User: What is the target, and where does this nanobody sit on it?

Target sequence: MECKKDTAAMLEWRSRYLAEGILHEEDYDQALRSAEALEHSGVISASEWIEMVRLANTALLKLR

Starting nanobody: QVQLVESGGGLVQPGGSLRLSCAASGFTLQFRTMNWVRQPPGKGLEWVSGINHTGSIKTYADSVEGRFTIIRDNDKKMVYLQMTSLKTEDTAVYYCAREWYMNSPPGLENIDVEGQGTQVTVSS

Predicted structure:
Amino acid sequence: MECKKDTAAMLEWRSRYLAEGILHEEDYDQALRSAEALEHSGVISASEWIEMVRLANTALLKLR
Amino acid sequence: QVQLVESGGGLVQPGGSLRLSCAASGFTLQFRTMNWVRQPPGKGLEWVSGINHTGSIKTYADSVEGRFTIIRDNDKKMVYLQMTSLKTEDTAVYYCAREWYMNSPPGLENIDVEGQGTQVTVSS
């Protein structure tokens, strides 16, 4: 059981970019640049980066 | 605005070589899978090659494998198609094409933006 623990950085990122589960095309690149910067600085792990990409993709695709 | 601009097409004899270029702007190239697709005269679009966001995975249609190489340069925002051993069947308009999310698989299914195309004519 593992939950769990999304880091505070991941939760803030989700709140900023994915507040309604939707991500518009014009914000997609910025959401990914923000997540990549968190991973490069060590604030999030590589597995958190992978999950954040999947969340962004899911939110983007909901508008299709 | 998102834009893909292809160049480098031309007339070439069978057996010749050509390198196509695609300049990308208005988006972060390193977050997208990219493809080359082509439209032969009188036919529909045909997928040619794709490359994942880092360039670590490159895929090719059977008809071009071994002759064409897809290349990306994320820092210069360029994608290329190096073509060798060209055949008359390779005559087509070639389009650079972006897929609209990261890690999408190469192919026609996820393309959201294409450029204007560059004509390649292989003829004696």
């Amino acid at each position: 059981m593992e939950c769990k623990k999304d880091t505070a950085a991941m939760l803030e990122w989700r709140s900023r970019y994915l507040a309604e589960g939707i991500l518009h095309e014009e914000d997609y690149d910025q959401a990914l640049r923000s997540a990549e910067a968190l991973e490069h600085s060590g604030v999030i792990s590589a597995s958190e980066w992978i999950e954040m990409v999947r969340l962004a993709n899911t939110a983007l695709l909901k508008l299709r | 605005q998102v834009q893909l601009v292809e160049s480098g097409g031309g007339l070439v004899q069978p057996g010749g070589s050509l390198r196509l270029s695609c300049a990308a702007s208005g988006f972060t190239l390193q977050f997208r899978t990219m493809n080359w697709v082509r439209q032969p005269p009188g036919k529909g679009l045909e997928w040619v090659s794709g490359i994942n966001h880092t360039g670590s995975i490159k895929t090719y249609a059977d008809s071009v494998e071994g002759r064409f190489t897809i290349i990306r340069d994320n820092d210069k925002k360029m994608v290329y198609l190096q073509m060798t051993s060209l055949k008359t069947e390779d005559t087509a308009v070639y389009y650079c094409a972006r897929e609209w999310y990261m890690n999408s698989p190469p192919g026609l299914e996820n393309i959201d933006v294409e450029g204007q195309g560059t004509q390649v004519t292989v003829s004696s």

Expert: The target is an antitoxin VbhA domain-containing protein from Pseudomonas. The site spans two helical stretches, Glu25 to Glu36 and Trp49 to Leu61, plus Arg64 in a loop. The structures and the changes in binding described here are all computed, not measured. Numbering is sequential along each chain, not by an antibody scheme.

User: Taking the best design so far as the parent sequence, what do Trp100Tyr and Tyr101Ala do together?

Expert: This mutant is predicted to bind far worse. In the parent, binder Trp100 rests against target Leu60, Leu61 and Arg64, and binder Tyr101 against Asn57 and Leu61. The mutant has no reliable placement, and neither replacement can be blamed alone.

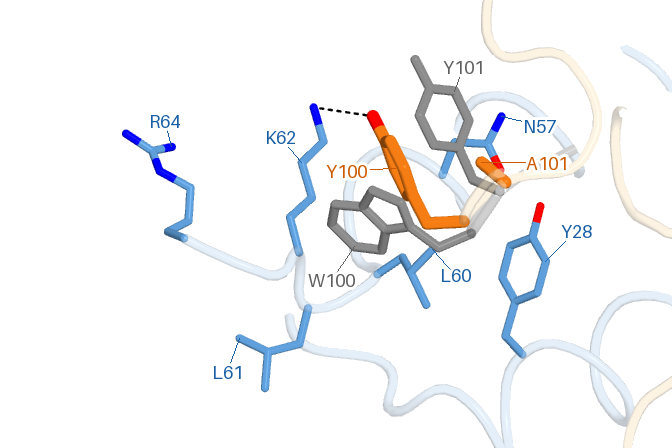
Trp100Tyr and Tyr101Ala, with old side chains gray, new ones orange, and target residues including Asn57, Leu60, Leu61 and Arg64 blue. Dashes in these pictures mark polar contacts in a single prediction; the text counts only contacts that most of the models share.

User: What about Asn103Ile?

Expert: Predicted affinity falls sharply. Binder Asn103 only grazes target Val53, and the mutant cannot be placed with confidence. So slight a contact does not explain the loss.

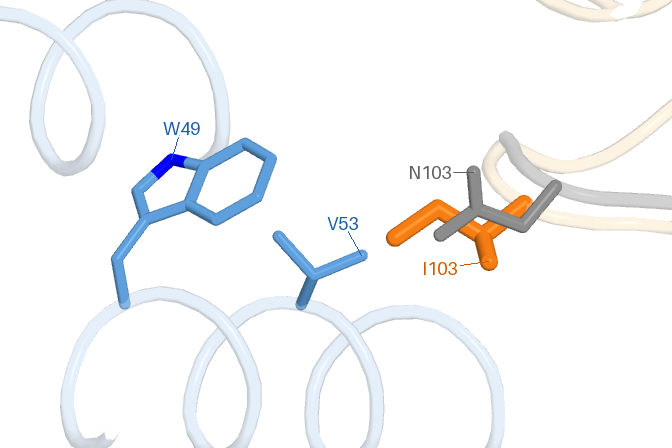
Asn103Ile beside target Trp49 and Val53.

User: And Trp100Ile?

Expert: It is predicted to destabilize the complex greatly. Tryptophan's broad ring reaches target Leu60, Leu61 and Arg64. Isoleucine may fit that surface poorly, though there is no dependable pose to inspect.

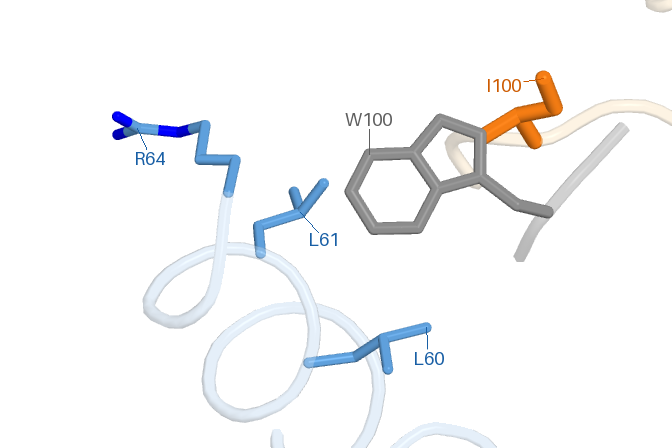
Trp100Ile with target Leu60, Leu61 and Arg64.

User: How does Arg32Tyr fare?

Expert: Predicted binding is much reduced. Binder Arg32 lies against target Tyr28 and forms a salt bridge with Asp29. The mutant's pose is uncertain, but losing the positive charge is a likely cost.

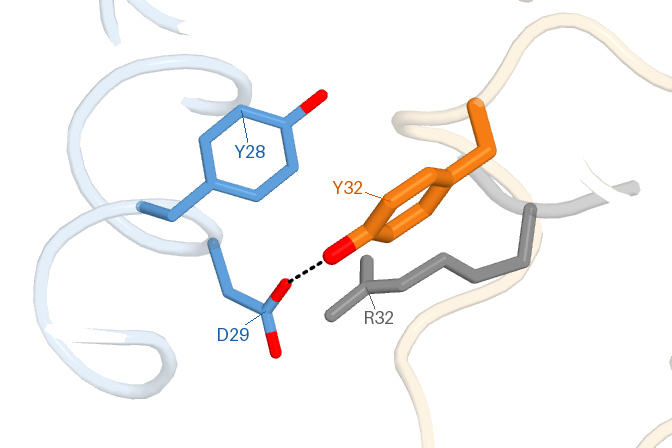
Arg32Tyr near target Tyr28 and Asp29.

User: What happens with Phe27Ile?

Expert: The mutant is predicted to bind worse. Either side chain only brushes target Asp29. Elsewhere, binder Arg98 gains a salt bridge to target Glu25 and binder Tyr101 meets target Tyr28, so the contacts leave the decline unexplained.

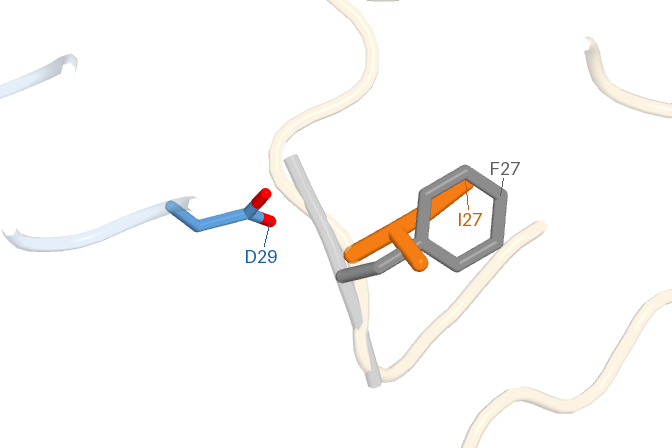
Phe27Ile beside target Asp29.

User: And Tyr101Ile?

Expert: Predicted affinity falls. Isoleucine touches target Asn57 and Leu61 just as tyrosine does. Keeping the same neighbours apparently does not guarantee an equally good fit.

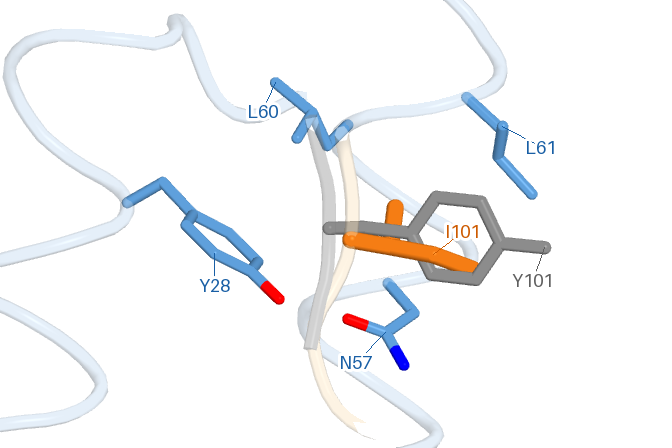
Tyr101Ile among target Tyr28, Asn57, Leu60 and Leu61.

User: What about Phe31Tyr with Trp100Tyr?

Expert: The pair is predicted to destabilize the complex severely. Binder Phe31 normally lies across target Leu32, Arg33 and Glu36, while Trp100 covers the patch around target Leu61. Both regions change at once and no trustworthy pose emerges, so the effects cannot be separated.

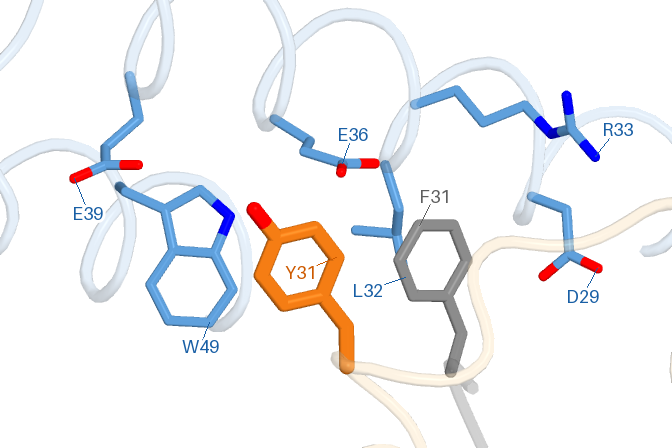
Phe31Tyr with target residues including Leu32, Arg33 and Glu36.

User: What does Tyr101Ser do?

Expert: Predicted binding is greatly reduced, and the pose is unresolved. Small, polar serine probably cannot replace the ring's packing against target Asn57 and Leu61.

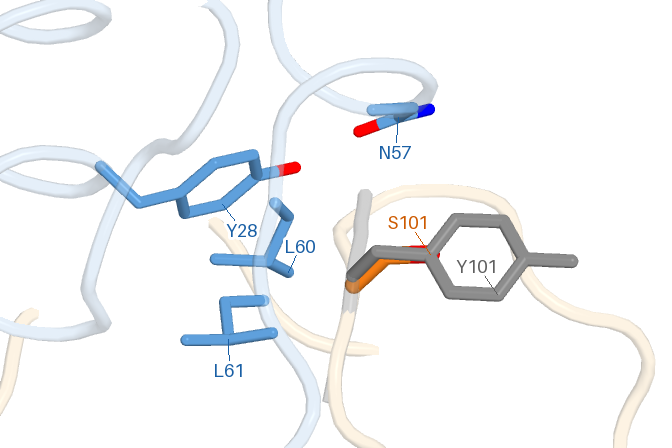
Tyr101Ser facing target Tyr28, Asn57, Leu60 and Leu61.

User: And Tyr101Arg?

Expert: This one is predicted to bind worse. Arginine keeps target Asn57 but loses Leu61, a nonpolar partner that may not suit a charged side chain. Binder Trp100 shifts from target Arg64 to Lys62, and new salt bridges from binder Arg32 and Arg98 to target Glu25 do not compensate.

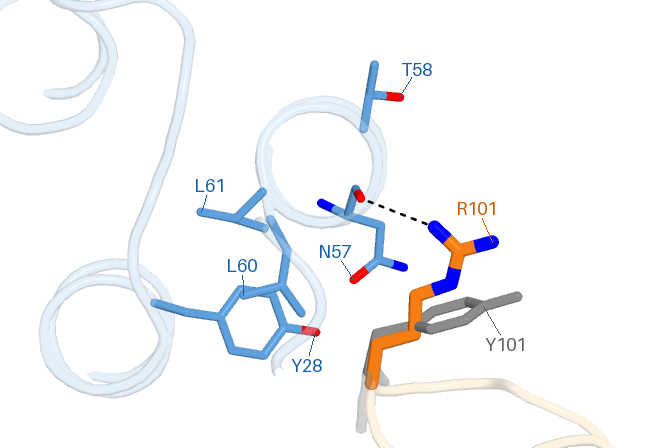
Tyr101Arg near target residues including Asn57 and Leu61.

User: How about Phe27Trp plus Tyr101Glu?

Expert: Predicted affinity falls steeply. In the parent, binder Phe27 hardly reaches target Asp29, whereas Tyr101 leans on target Asn57 and Leu61. Placing an acid beside leucine could be costly, but two replacements and an unreliable pose leave the cause open.

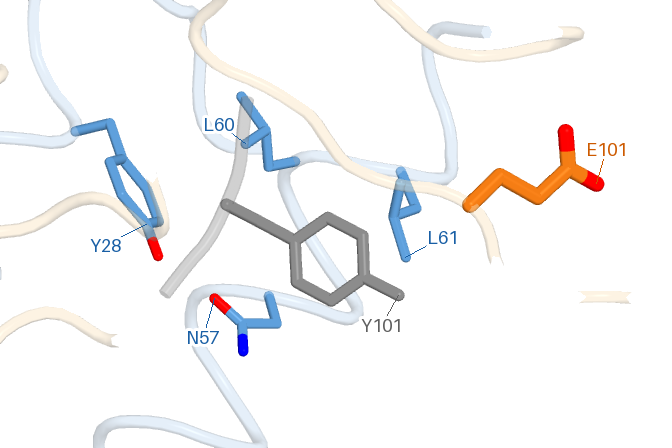
Tyr101Glu, laid onto the parent's pose, with target Tyr28, Asn57, Leu60 and Leu61.

User: What does Gln30Arg do?

Expert: It is predicted to stabilize the complex. Binder Gln30 scarcely touches target Glu36, while arginine forms a salt bridge with it, plausibly because it supplies both reach and opposite charge. Arg30 joins the parent sequence.

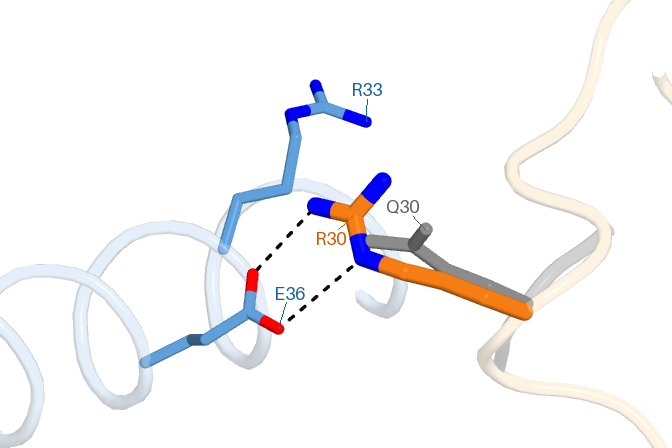
Gln30Arg beside target Arg33 and Glu36.

User: And Arg30Asn?

Expert: The mutant is predicted to bind much worse. The salt bridge to target Glu36 disappears, and short, neutral asparagine makes no lasting contact with the target. That supports the case for length and positive charge here.

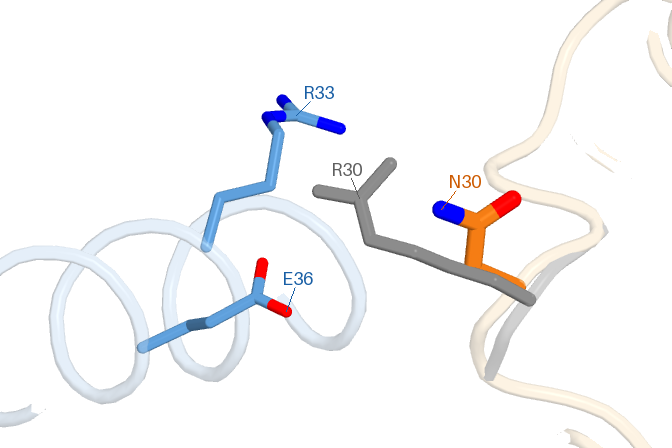
Arg30Asn beside target Arg33 and Glu36.

User: What about Trp100Pro with Asn103Phe?

Expert: Predicted binding is improved. In this parent, binder Trp100 rests only on target Arg64; proline skims that residue, Tyr28 and Leu60. Binder Phe103 settles against target Val53, which asparagine hardly reaches, and binder Arg32 gains a salt bridge to target Glu25. The ring may add nonpolar packing and proline may restrain the loop, but neither can be credited alone. Both are carried forward.

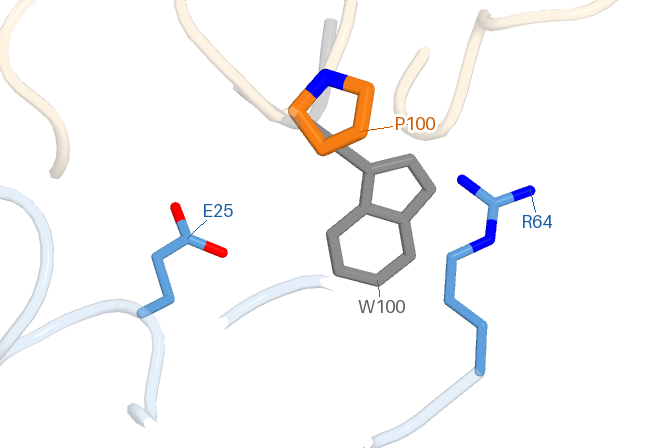
Trp100Pro with target Glu25 and Arg64.

User: How does Phe31Ala fare?

Expert: Predicted affinity falls a long way, and no convincing pose remains. Alanine's methyl group presumably cannot cover target Leu32 and the carbon stems of Arg33 and Glu36 as the ring does.

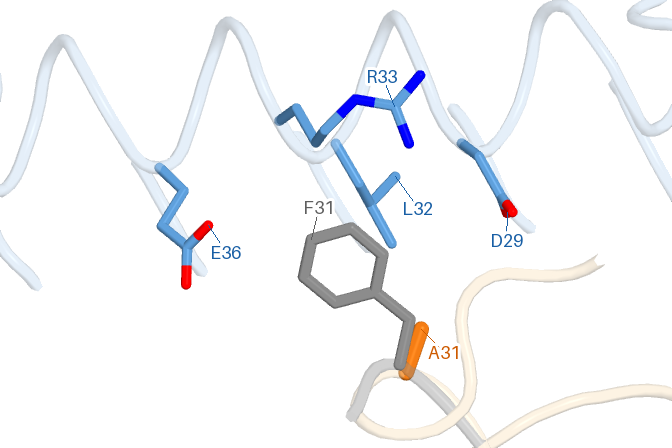
Phe31Ala, laid onto the parent's pose, with target Asp29, Leu32, Arg33 and Glu36.

User: And Tyr101Val?

Expert: It is predicted to bind better. Valine keeps target Asn57 and Leu61 and adds Tyr28 and Leu60. Binder Asp112 gains a salt bridge to target Arg64, although binder Arg98 also comes near that like charge. A compact nonpolar side chain may nestle more closely here. The similar isoleucine loses ground in a parent with Trp100 and Asn103, so either exact size or the surrounding loop could matter. Val101 enters the parent sequence.

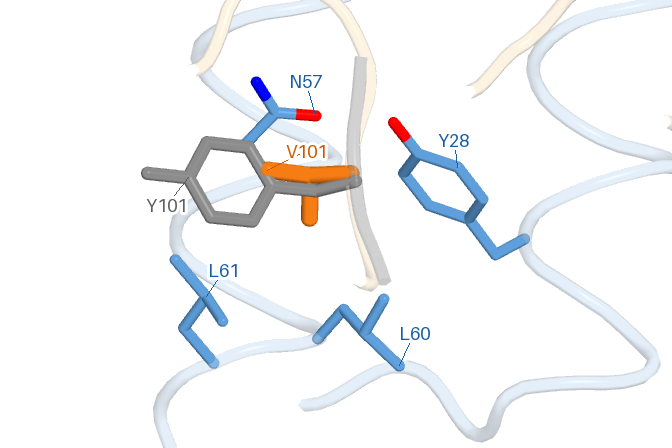
Tyr101Val among target Tyr28, Asn57, Leu60 and Leu61.

User: What happens with Phe31Lys?

Expert: It is predicted to destabilize the complex strongly. Binder Phe31 now contacts target Asp29, Leu32, Arg33 and Glu36, while the mutant's position is uncertain. Despite the nearby acids, this spot seems to prefer a flat nonpolar surface to a positive charge.

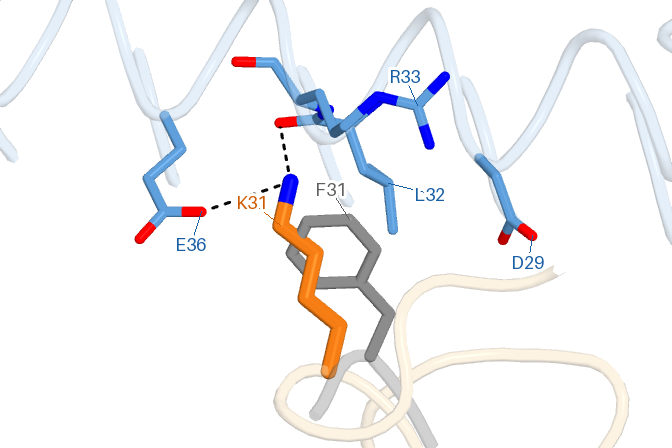
Phe31Lys with target Asp29, Leu32, Arg33 and Glu36.

User: And Pro100Asp?

Expert: Predicted binding is sharply reduced. Proline's packing against target Arg64 becomes a salt bridge, and binder Arg98 no longer crowds that arginine. Both changes look helpful, so the contacts do not explain the result. Losing proline's rigidity or stripping water from aspartate might outweigh them.

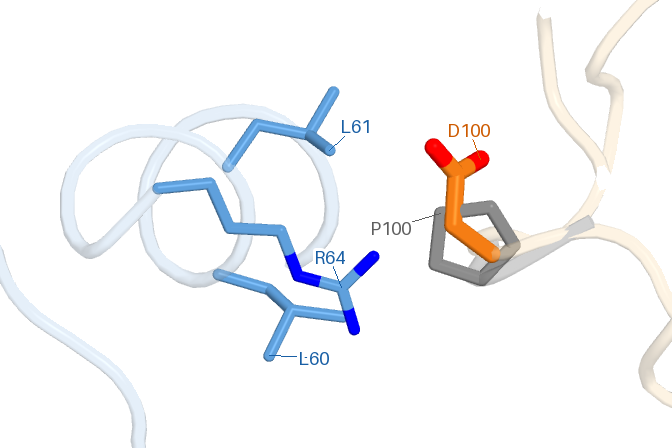
Pro100Asp near target Leu60, Leu61 and Arg64.

User: What about Pro100Tyr with Met102Phe?

Expert: The double mutant is predicted to bind far worse. Tyrosine adds target Leu60 and Leu61 to the Arg64 contact. Phenylalanine keeps methionine's backbone hydrogen bonds to target Tyr28 and Asn57, and its packing with Leu32, Trp49 and Val53. However, binder Val101 loses target Tyr28 and binder Phe103 loses target Ile50, while binder Arg98 draws away from target Arg64. The added bulk may displace the loop, through either replacement or both.

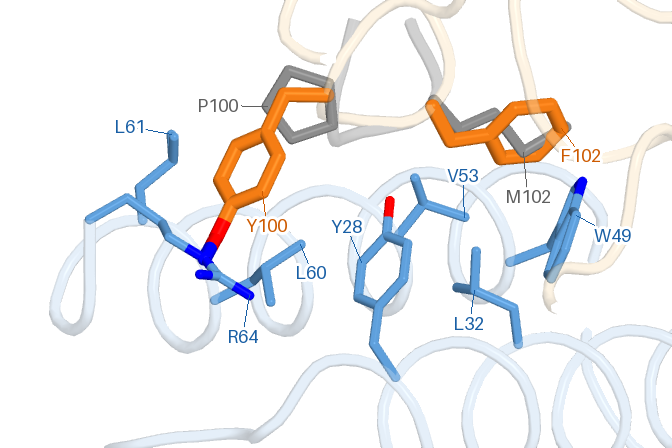
Pro100Tyr and Met102Phe with target residues including Leu32, Trp49, Val53, Leu61 and Arg64.

User: And Val101Phe?

Expert: Predicted affinity falls. Phenylalanine retains target Tyr28, Asn57 and Leu61 but loses Leu60, suggesting that in this loop a ring fits less snugly than valine.

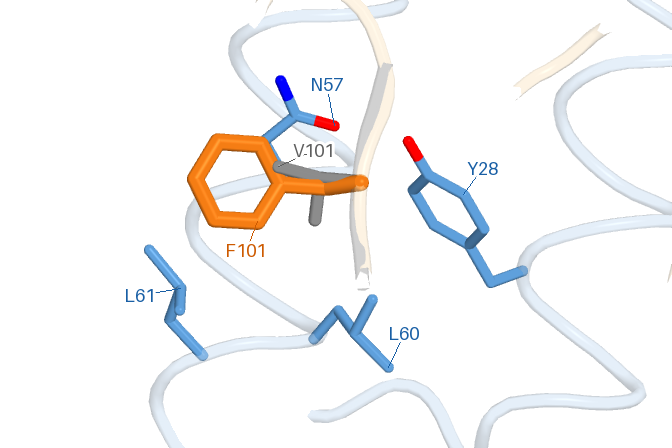
Val101Phe among target Tyr28, Asn57, Leu60 and Leu61.

User: Which design is best overall?

Expert: The one carrying Gln30Arg, Trp100Pro, Tyr101Val and Asn103Phe. It is predicted to bind far better than the start, and its interface is modelled with confidence.

Final sequence: QVQLVESGGGLVQPGGSLRLSCAASGFTLRFRTMNWVRQPPGKGLEWVSGINHTGSIKTYADSVEGRFTIIRDNDKKMVYLQMTSLKTEDTAVYYCAREPVMFSPPGLENIDVEGQGTQVTVSS

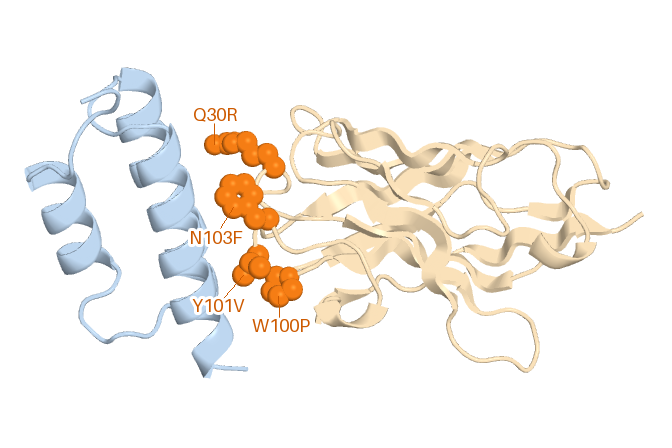
The whole final complex, with the target pale blue, the binder pale orange and side chains that differ from the start as orange spheres.

User: What does this target want from a binder?

Expert: The predictions favor long, positive side chains facing its acids: binder Arg30 pairs with target Glu36, Arg32 with target Glu25 and Asp29, and Arg98 with target Glu25. Alongside, binder Phe31 supplies an aromatic face, and Thr28, which is never varied, hydrogen-bonds to target Asp29 and Arg33.

In the binder's long loop, they favor closely fitting nonpolar residues: Pro100 by target Arg64, together with Phe103 on target Ile50 and Val53, and compact Val101 against target Tyr28, Asn57, Leu60 and Leu61. Binder Met102 provides backbone hydrogen bonds and packing, though it is never replaced alone.

They disfavor losing the charge at binder position 30 or 32, removing the ring at 27 or 31, putting serine or a charged residue at 101, and enlarging 100 and 102 together. Aspartate at 100 is also one to avoid, since an extra salt bridge does not by itself raise predicted affinity.